# A nanobody against a betaproteobacterial cupin

The target is a cupin domain-containing protein from Betaproteobacteria.

Target sequence: MKRWFLALALAMLGFALYAQQPGFTRKMVQDQDVSGSNRHAVQVVAEFVPGGAAGKHTHPGEELGYVLEGTLQLEIAGQPPRTLNAGEAFFVPAGAVHDGRNTGSGPAKVLATYVVEKGKPVASPAN

Starting nanobody, numbered sequentially along the chain: QVQLQESGGGLVQPGGSLRLSCAASGSVSYLEPAGWYRQDPGKGRELVALINMFGSTSYAGSVKGRFTISRDNAKNTVYLEMSSLKPEDTAVYYCNALVGIRGRPQGEFWGQGTQVTVSS

This is the structural model for those sequences.
């Protein structure tokens, strides 16, 4: 009985670990249709360990972000890099190549809302 | 009620192909993330493949290059295309996902499994 509970716990933990990018995870908050459009609003808490990064990517729509905790370095193609602390917001235009990285020594958390075209991946890798 | 329903299993010769499907039923609005696990006779369940809404996939080393996970978000369905099948791929395959209902997370759900048998 104890071995079975431990095995189930490890399996569930293994699923969570395999679903994560290195040093970066997204936890779903909500996914809602946007009225009058073929878009949905996908909201997550993005969590970064120190040194963790999302990697350069794009979205098929806009991103509205708000730093909940820690420090995020945000790079959007064609714009100067920005350092954002808890309480600060940012906006990523549709299709813009961008990356977020935790440059601090503690965890970083970002409330991100993607207003994006339904039927496409919310993110796509970019260079 | 939420159910994850696997289909597409069966008996196949080595080198053959199968396509597994996992369909969500009930008031499911999303699966994030979703994946496939398998259970070999006499072993615990092992992760085979994962996919998320954000364009990421991952695979167990033993299936890389042979299996492809994909999803159809409009149908809340996840697929596993299996090719170059080997006898060691014989297992019960389970769909697993974190499920959303009316746009909100509800937790982890498992399907009941579909048997894949690869025998010469």
């Amino acid at each position: 009985m104890k071995r079975w509970f431990l095995a189930l716990a490890l399996a569930m933990l293994g699923f969570a670990l395999y679903a994560q990018q290195p040093g970066f995870t997204r936890k779903m908050v909500q996914d809602q249709d946007v009225s009058g459009s073929n878009r949905h609003a996908v909201q997550v808490v993005a969590e970064f360990v120190p040194g963790g990064a999302a990697g350069k990517h794009t979205h098929p729509g806009e991103e509205l972000g708000y730093v909940l905790e820690g420090t995020l370095q945000l790079e959007i193609a064609g714009q100067p890099p920005r350092t954002l602390n808890a309480g600060e917001a940012f906006f990523v235009p549709a299709g813009a190549v961008h990356d977020g990285r935790n440059t601090g020594s503690g965890p970083a958390k970002v409330l991100a809302t993607y207003v994006v075209e339904k039927g496409k991946p919310v993110a796509s890798p970019a260079n | 009620q939420v159910q994850l329903q696997e289909s597409g299993g069966g008996l196949v010769q080595p080198g053959g192909s199968l396509r597994l499907s996992c369909a969500a039923s009930g008031s499911v609005s999303y699966l994030e993330p979703a994946g496939w696990y398998r259970q070999d006779p006499g072993k615990g369940r092992e992760l085979v493949a994962l996919i998320n809404m954000f364009g990421s996939t991952s695979y167990a080393g033993s299936v890389k290059g042979r299996f492809t996970i994909s999803r159809d978000n409009a149908k809340n369905t996840v697929y596993l295309e299996m090719s170059s099948l080997k006898p060691e791929d014989t297992a019960v395959y389970y769909c697993n996902a974190l499920v959303g209902i009316r746009g909100r997370p509800q937790g982890e759900f498992w399907g009941q499994g579909t048997q894949v048998t690869v025998s010469s």

All structures here are modelled, and every effect on binding is a computed judgement of the modelled interface, not a measurement.

## The CDR loops across the target's strands

Step 1 introduces F54W + S58D + R104Y, and predicted affinity rises. In CDR2, the binder's Phe54 lies against the target's Arg26, Tyr114, Val122 and Ala123. The larger Trp54 keeps the first three, gives up Ala123 and reaches Val42 and Val44, a largely nonpolar surface that suits an indole ring. Ser58 only grazes the target's Tyr18, and Asp58 has no lasting contact.

In CDR3, Arg104 brushes the target's Val29, whereas Tyr104 rests against Gln30. The binder's Arg102 also gains a backbone hydrogen bond with the target's Gln32. Better packing is a plausible cause, but no single mutation can take the credit. All three are carried forward, and this design becomes the reference against which the next variant is judged.

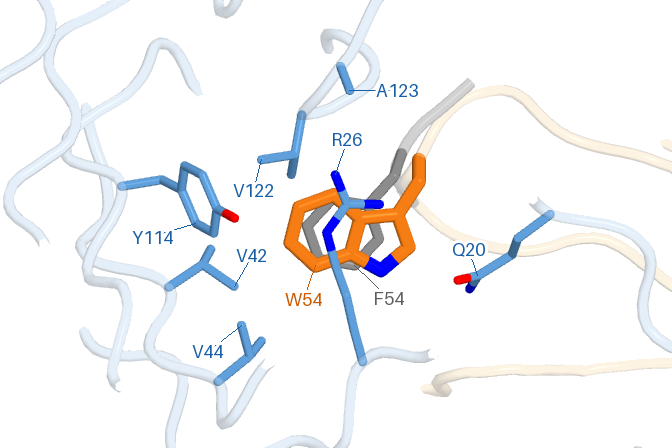
F54W among the target's Arg26, Val42, Val44, Tyr114 and Val122, with the old side chain gray, the new one orange and target residues blue. These views use one predicted model apiece and draw its polar contacts as dashes; the discussion ignores those that don't recur across predictions.

Step 2, P33I + L50F + S56Y, is predicted to weaken binding greatly. In the reference, the binder's Pro33 in CDR1 touches the target's Phe15. In CDR2, Leu50 touches Phe15 and Tyr18, and Ser56 has a backbone hydrogen bond with Tyr18. The variant cannot be placed reliably on the target, so its contacts are unknown. Two new rings may crowd this region, or losing proline may loosen CDR1. The mutations are dropped.

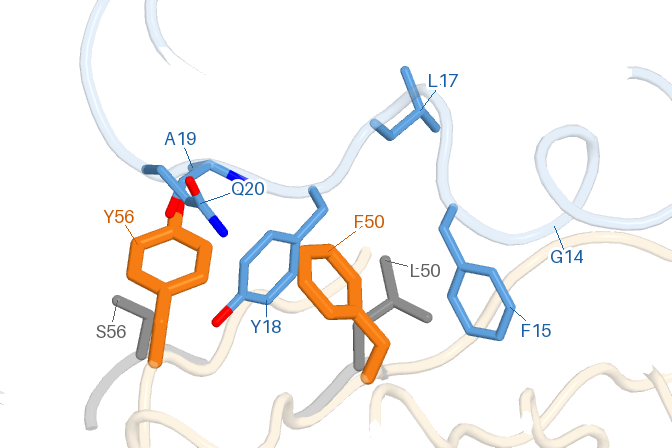
L50F and S56Y, overlaid on the reference pose near the target's Phe15 and Tyr18.

In step 3, M53E + A97L + G103N is predicted to be very damaging. The binder's Met53 normally nestles against the target's Met28, Val42 and Val122, and its backbone hydrogen-bonds to that of Val122. Gly103 makes a similar main-chain bond with the target's Asp31, while Ala97 just skims Phe15. No trustworthy complex emerges for the variant. Putting glutamate's charge into a greasy site is a likely cost, although the two CDR3 mutations may contribute. The reference stands.

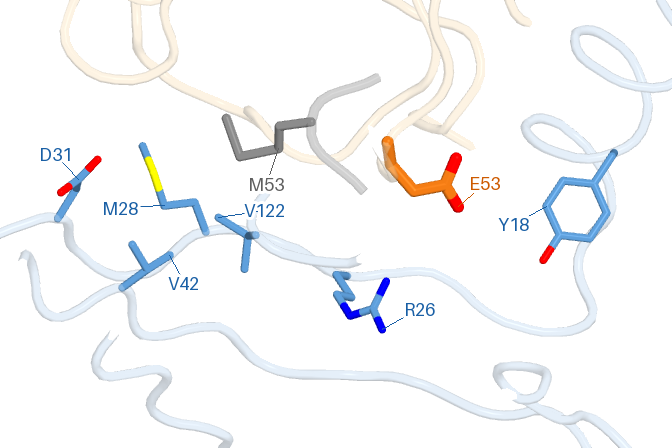
M53E beside the target's Met28, Val42 and Val122.

## CDR1 and its surroundings

Step 4 makes Y30F, which is predicted to be harmless but no improvement. The binder's Tyr30 lies on the target's Met28 and Asp31, and Phe30 does the same. The binder shifts its position, and its Leu50 loses touch with the target's Phe15. The hydroxyl therefore seems dispensable as long as the ring remains. The reference keeps Tyr30.

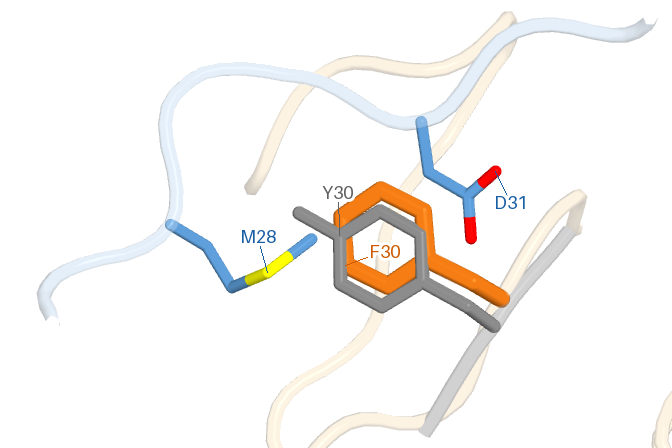
Y30F next to the target's Met28 and Asp31.

With Y30I + W54D + S56F in step 5, predicted affinity falls steeply. The binder loses the ring that covers the target's Met28 and Asp31, as well as the indole that spans Arg26, Val42, Val44, Tyr114 and Val122. Ser56, hydrogen-bonded to the target's Tyr18, becomes much bulkier. The modelled binding mode is too uncertain to read. Aspartate could in principle pair with Arg26, but it is a poor substitute for a ring against valines. The blame cannot be divided among the three, and none is kept.

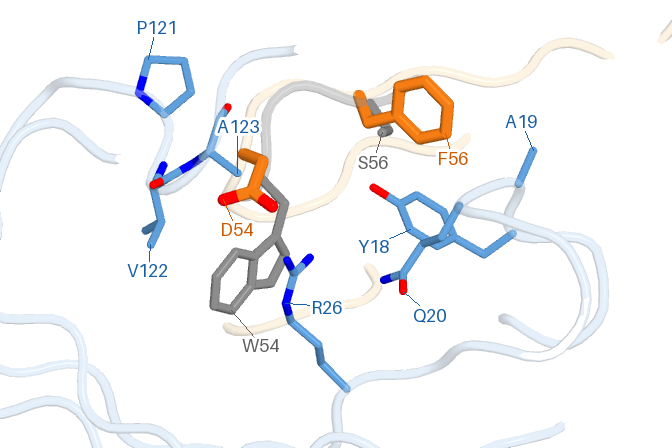
W54D and S56F, overlaid on the reference pose near the target's Tyr18, Arg26 and Val122.

Step 6 tests Y30D alone, and it is predicted to be highly harmful. The ring on the target's Met28 and Asp31 is gone, and the binder has no dependable placement. A short carboxylate offers little to methionine and would probably repel Asp31. Tyr30 stays.

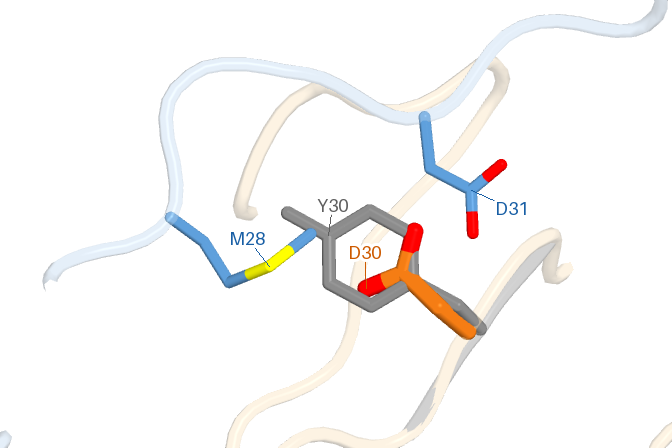
Y30D, overlaid on the reference pose beside the target's Met28 and Asp31.

P33D, in step 7, is predicted to weaken binding severely. The binder's Pro33 sits against the target's Phe15, whereas the aspartate variant yields no credible complex. Proline both supplies a nonpolar surface and restricts the backbone, and aspartate does neither. Since isoleucine here is also part of a damaging set in step 2, loop shape may matter as well as charge. Pro33 is retained.

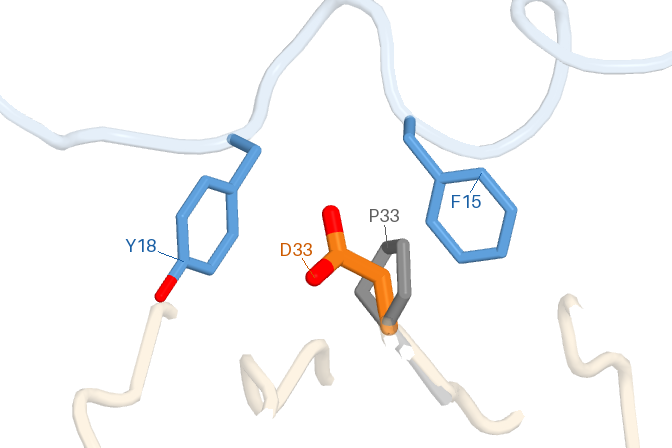
P33D, overlaid on the reference pose near the target's Phe15 and Tyr18.

Step 8 is E32S, and predicted affinity falls. The binder's Glu32 leans on the target's Met28, but Ser32 holds no consistent contact. Methionine has no charge to pair with, so glutamate probably contributes through its length, with its methylene groups providing packing that serine cannot. The mutation is discarded.

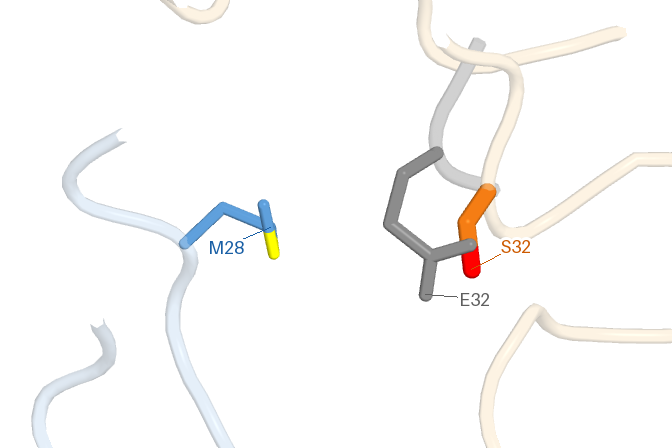
E32S beside the target's Met28.

## The Tyr18 side of the interface

In step 9, S56D + Y104F + E108D is predicted to be tolerated, leaving binding about level. The binder's Phe104 rests on the target's Gln30 as tyrosine does. Asp56 lacks the hydrogen bond that Ser56 makes with the target's Tyr18, and the shorter Asp108 lacks the contact of Glu108 with Ala11. The binder also repositions, so that its Pro33 leaves Phe15 and its Leu50 leaves both Phe15 and Tyr18.

That these losses have so little net effect suggests the contacts are secondary. It also suggests that the cost of P33D goes beyond simply losing Phe15. The reference is unchanged.

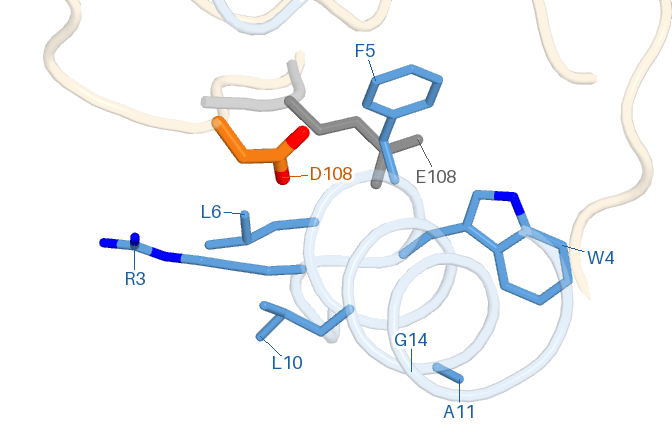
E108D near the target's Leu10, Ala11 and Gly14.

Step 10 brings D58P, which is predicted to be advantageous. The binder's Asp58 has no stable partner on the target, while Pro58 settles against Tyr18, a helical residue. The binder's Leu50 gives up its own contact with that tyrosine. Proline rings pack well against aromatic side chains, and this mutation also removes an unpaired charge and may stiffen the end of CDR2. Any of these could explain the gain. Pro58 joins Trp54 and Tyr104 in the new reference.

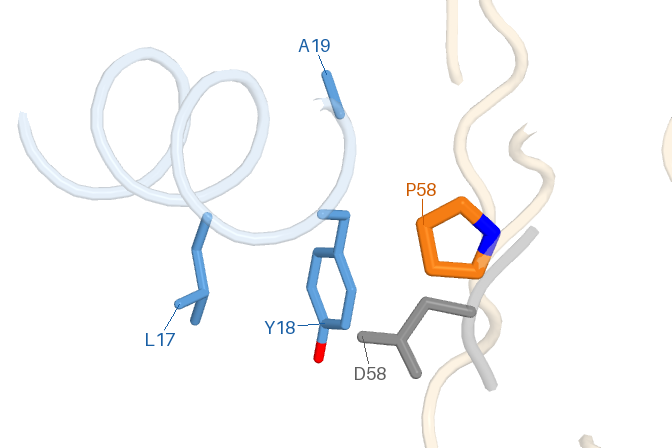
D58P beside the target's Leu17, Tyr18 and Ala19.

## CDR3 at Asp31 and the aromatic contacts

Step 11, N96L + L98I + G103L, is predicted to be strongly damaging. In the current reference, the binder's Asn96 and Leu98 make no regular contact with the target, while Gly103 bonds backbone to backbone with Asp31. The variant's position on the target is unresolved. A side chain at 103 may obstruct that close approach or disfavor the bend that glycine allows, though the other two mutations could also reshape CDR3. All three are set aside.

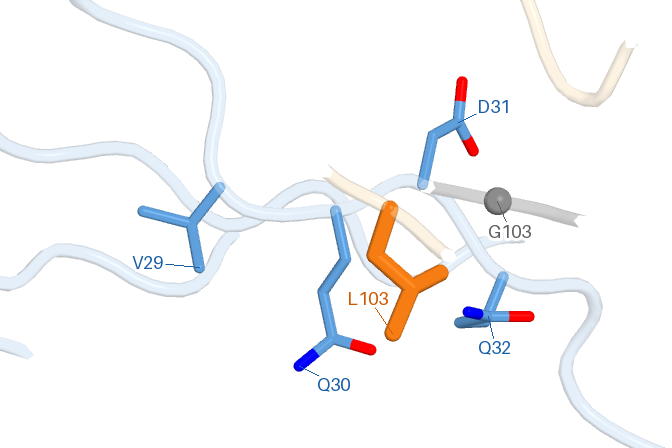
G103L, overlaid on the reference pose along the target's Val29, Gln30, Asp31 and Gln32.

Predicted affinity drops sharply with W54L + S56T + G103R in step 12. By now the binder's Trp54 covers the target's Ala123 as well as Arg26, Val42, Val44, Tyr114 and Val122, and Ser56 no longer has a steady partner. No convincing arrangement is found for the variant. Leucine is hydrophobic but may be too small for this broad patch, and arginine may disturb the main-chain bond from position 103 to the target's Asp31. The reference is kept.

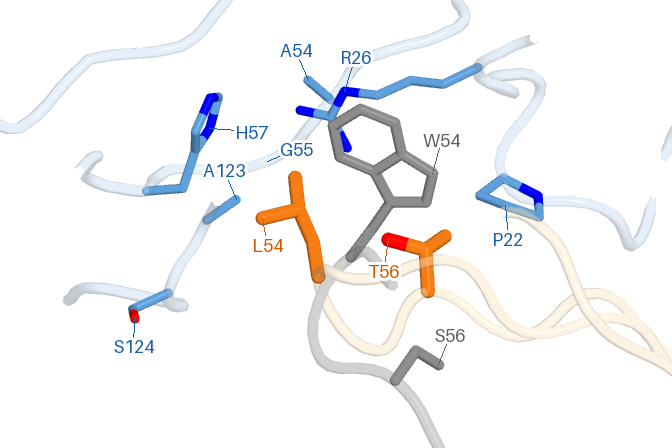
W54L and S56T, shown with the target's Pro22, Arg26, Ala123 and Ser124.

Step 13 makes Y30V, and it is predicted to be very harmful. The binder's Val30 keeps neither of tyrosine's contacts with the target's Met28 and Asp31. Pro105 in CDR3 picks up Met28 and Val29, but this does not compensate. With phenylalanine tolerated and both valine and aspartate damaging, the site appears to need the reach and flat face of a ring, and nonpolar character alone is not enough. Tyr30 remains.

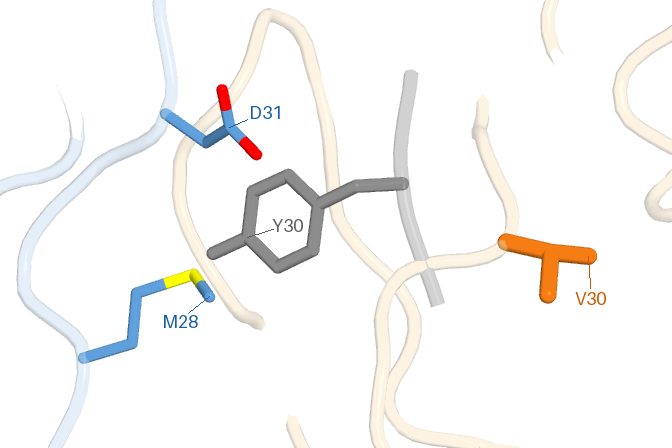
Y30V beside the target's Met28 and Asp31.

In step 14, N52Q + G55L + G103R is predicted to weaken binding greatly. In the reference CDR2, Asn52 has no persistent target contact, and Gly55 only skirts the target's Pro121 and Ala123. The variant's complex is again too doubtful to interpret. Replacing two glycines may distort both CDR2 and the CDR3 segment that bonds to the target's Asp31. Arginine's opposite charge to Asp31 brings no evident rescue, and the set is dropped.

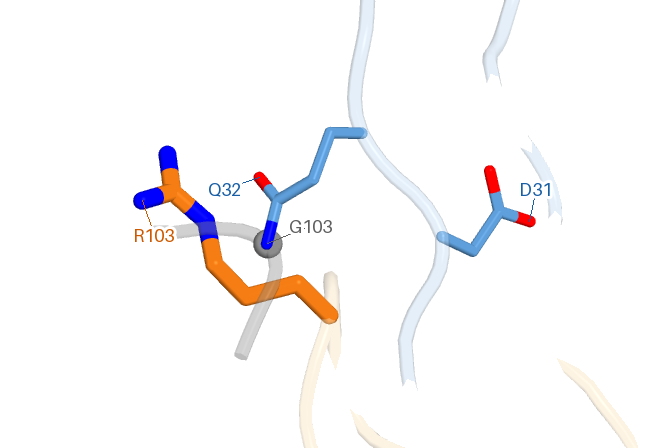
G103R near the target's Asp31 and Gln32.

Step 15, the reversion W54F, is predicted to be harmless, with binding about unchanged. The binder shifts, and its Phe54 holds the target's Arg26, Val44, Tyr114, Val122 and Ala123, missing only Val42. Either ring seems adequate in this background, which cautions against crediting tryptophan alone for the gain in step 1. The reference keeps Trp54.

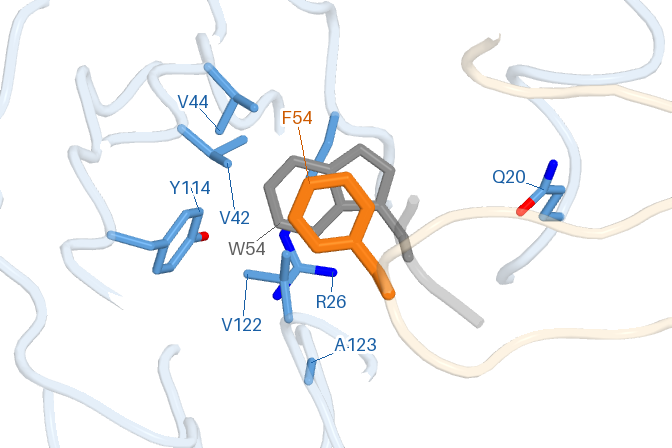
W54F among the target's Arg26, Val42, Val44, Tyr114, Val122 and Ala123.

## The whole interface

The best design is the reference from step 10, which differs from the start by F54W + S58P + R104Y. It is predicted to bind far more strongly than the starting nanobody, and its interface is modelled with confidence.

Final sequence: QVQLQESGGGLVQPGGSLRLSCAASGSVSYLEPAGWYRQDPGKGRELVALINMWGSTPYAGSVKGRFTISRDNAKNTVYLEMSSLKPEDTAVYYCNALVGIRGYPQGEFWGQGTQVTVSS

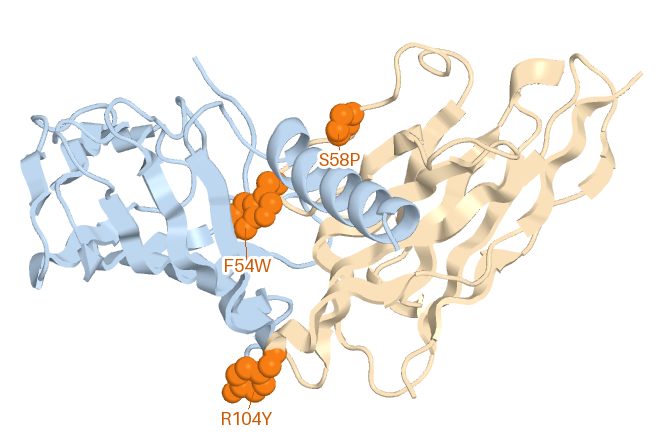
The final complex, with the target pale blue, the binder pale orange and the side chains that differ from the start as orange spheres.

The predictions favor aromatic rings at two binder positions. Position 30 takes Tyr or Phe against the target's Met28 and Asp31, and position 54 takes Trp or Phe over the patch formed by Arg26, Val44, Tyr114 and the loop at Val122. Nonpolar Met53 fills the space by Met28, Val42 and Val122, and the long side chain of Glu32 adds packing on Met28. Proline is preferred to aspartate at 58, where it shares the target's Tyr18 with the binder's framework Leu47. Tyr or Phe at 104 can cover the target's Gln30.

The favored designs also keep the backbone hydrogen bonds from the binder's Met53 to the target's Val122, Gly103 to Asp31 and Arg102 to Gln32. The clearest things to avoid are Val or Asp at binder position 30, Ser at 32 and Asp at 33. Glu at 53, nonaromatic residues at 54 and any replacement of Gly103 also look risky, although these appear only in combination with other mutations.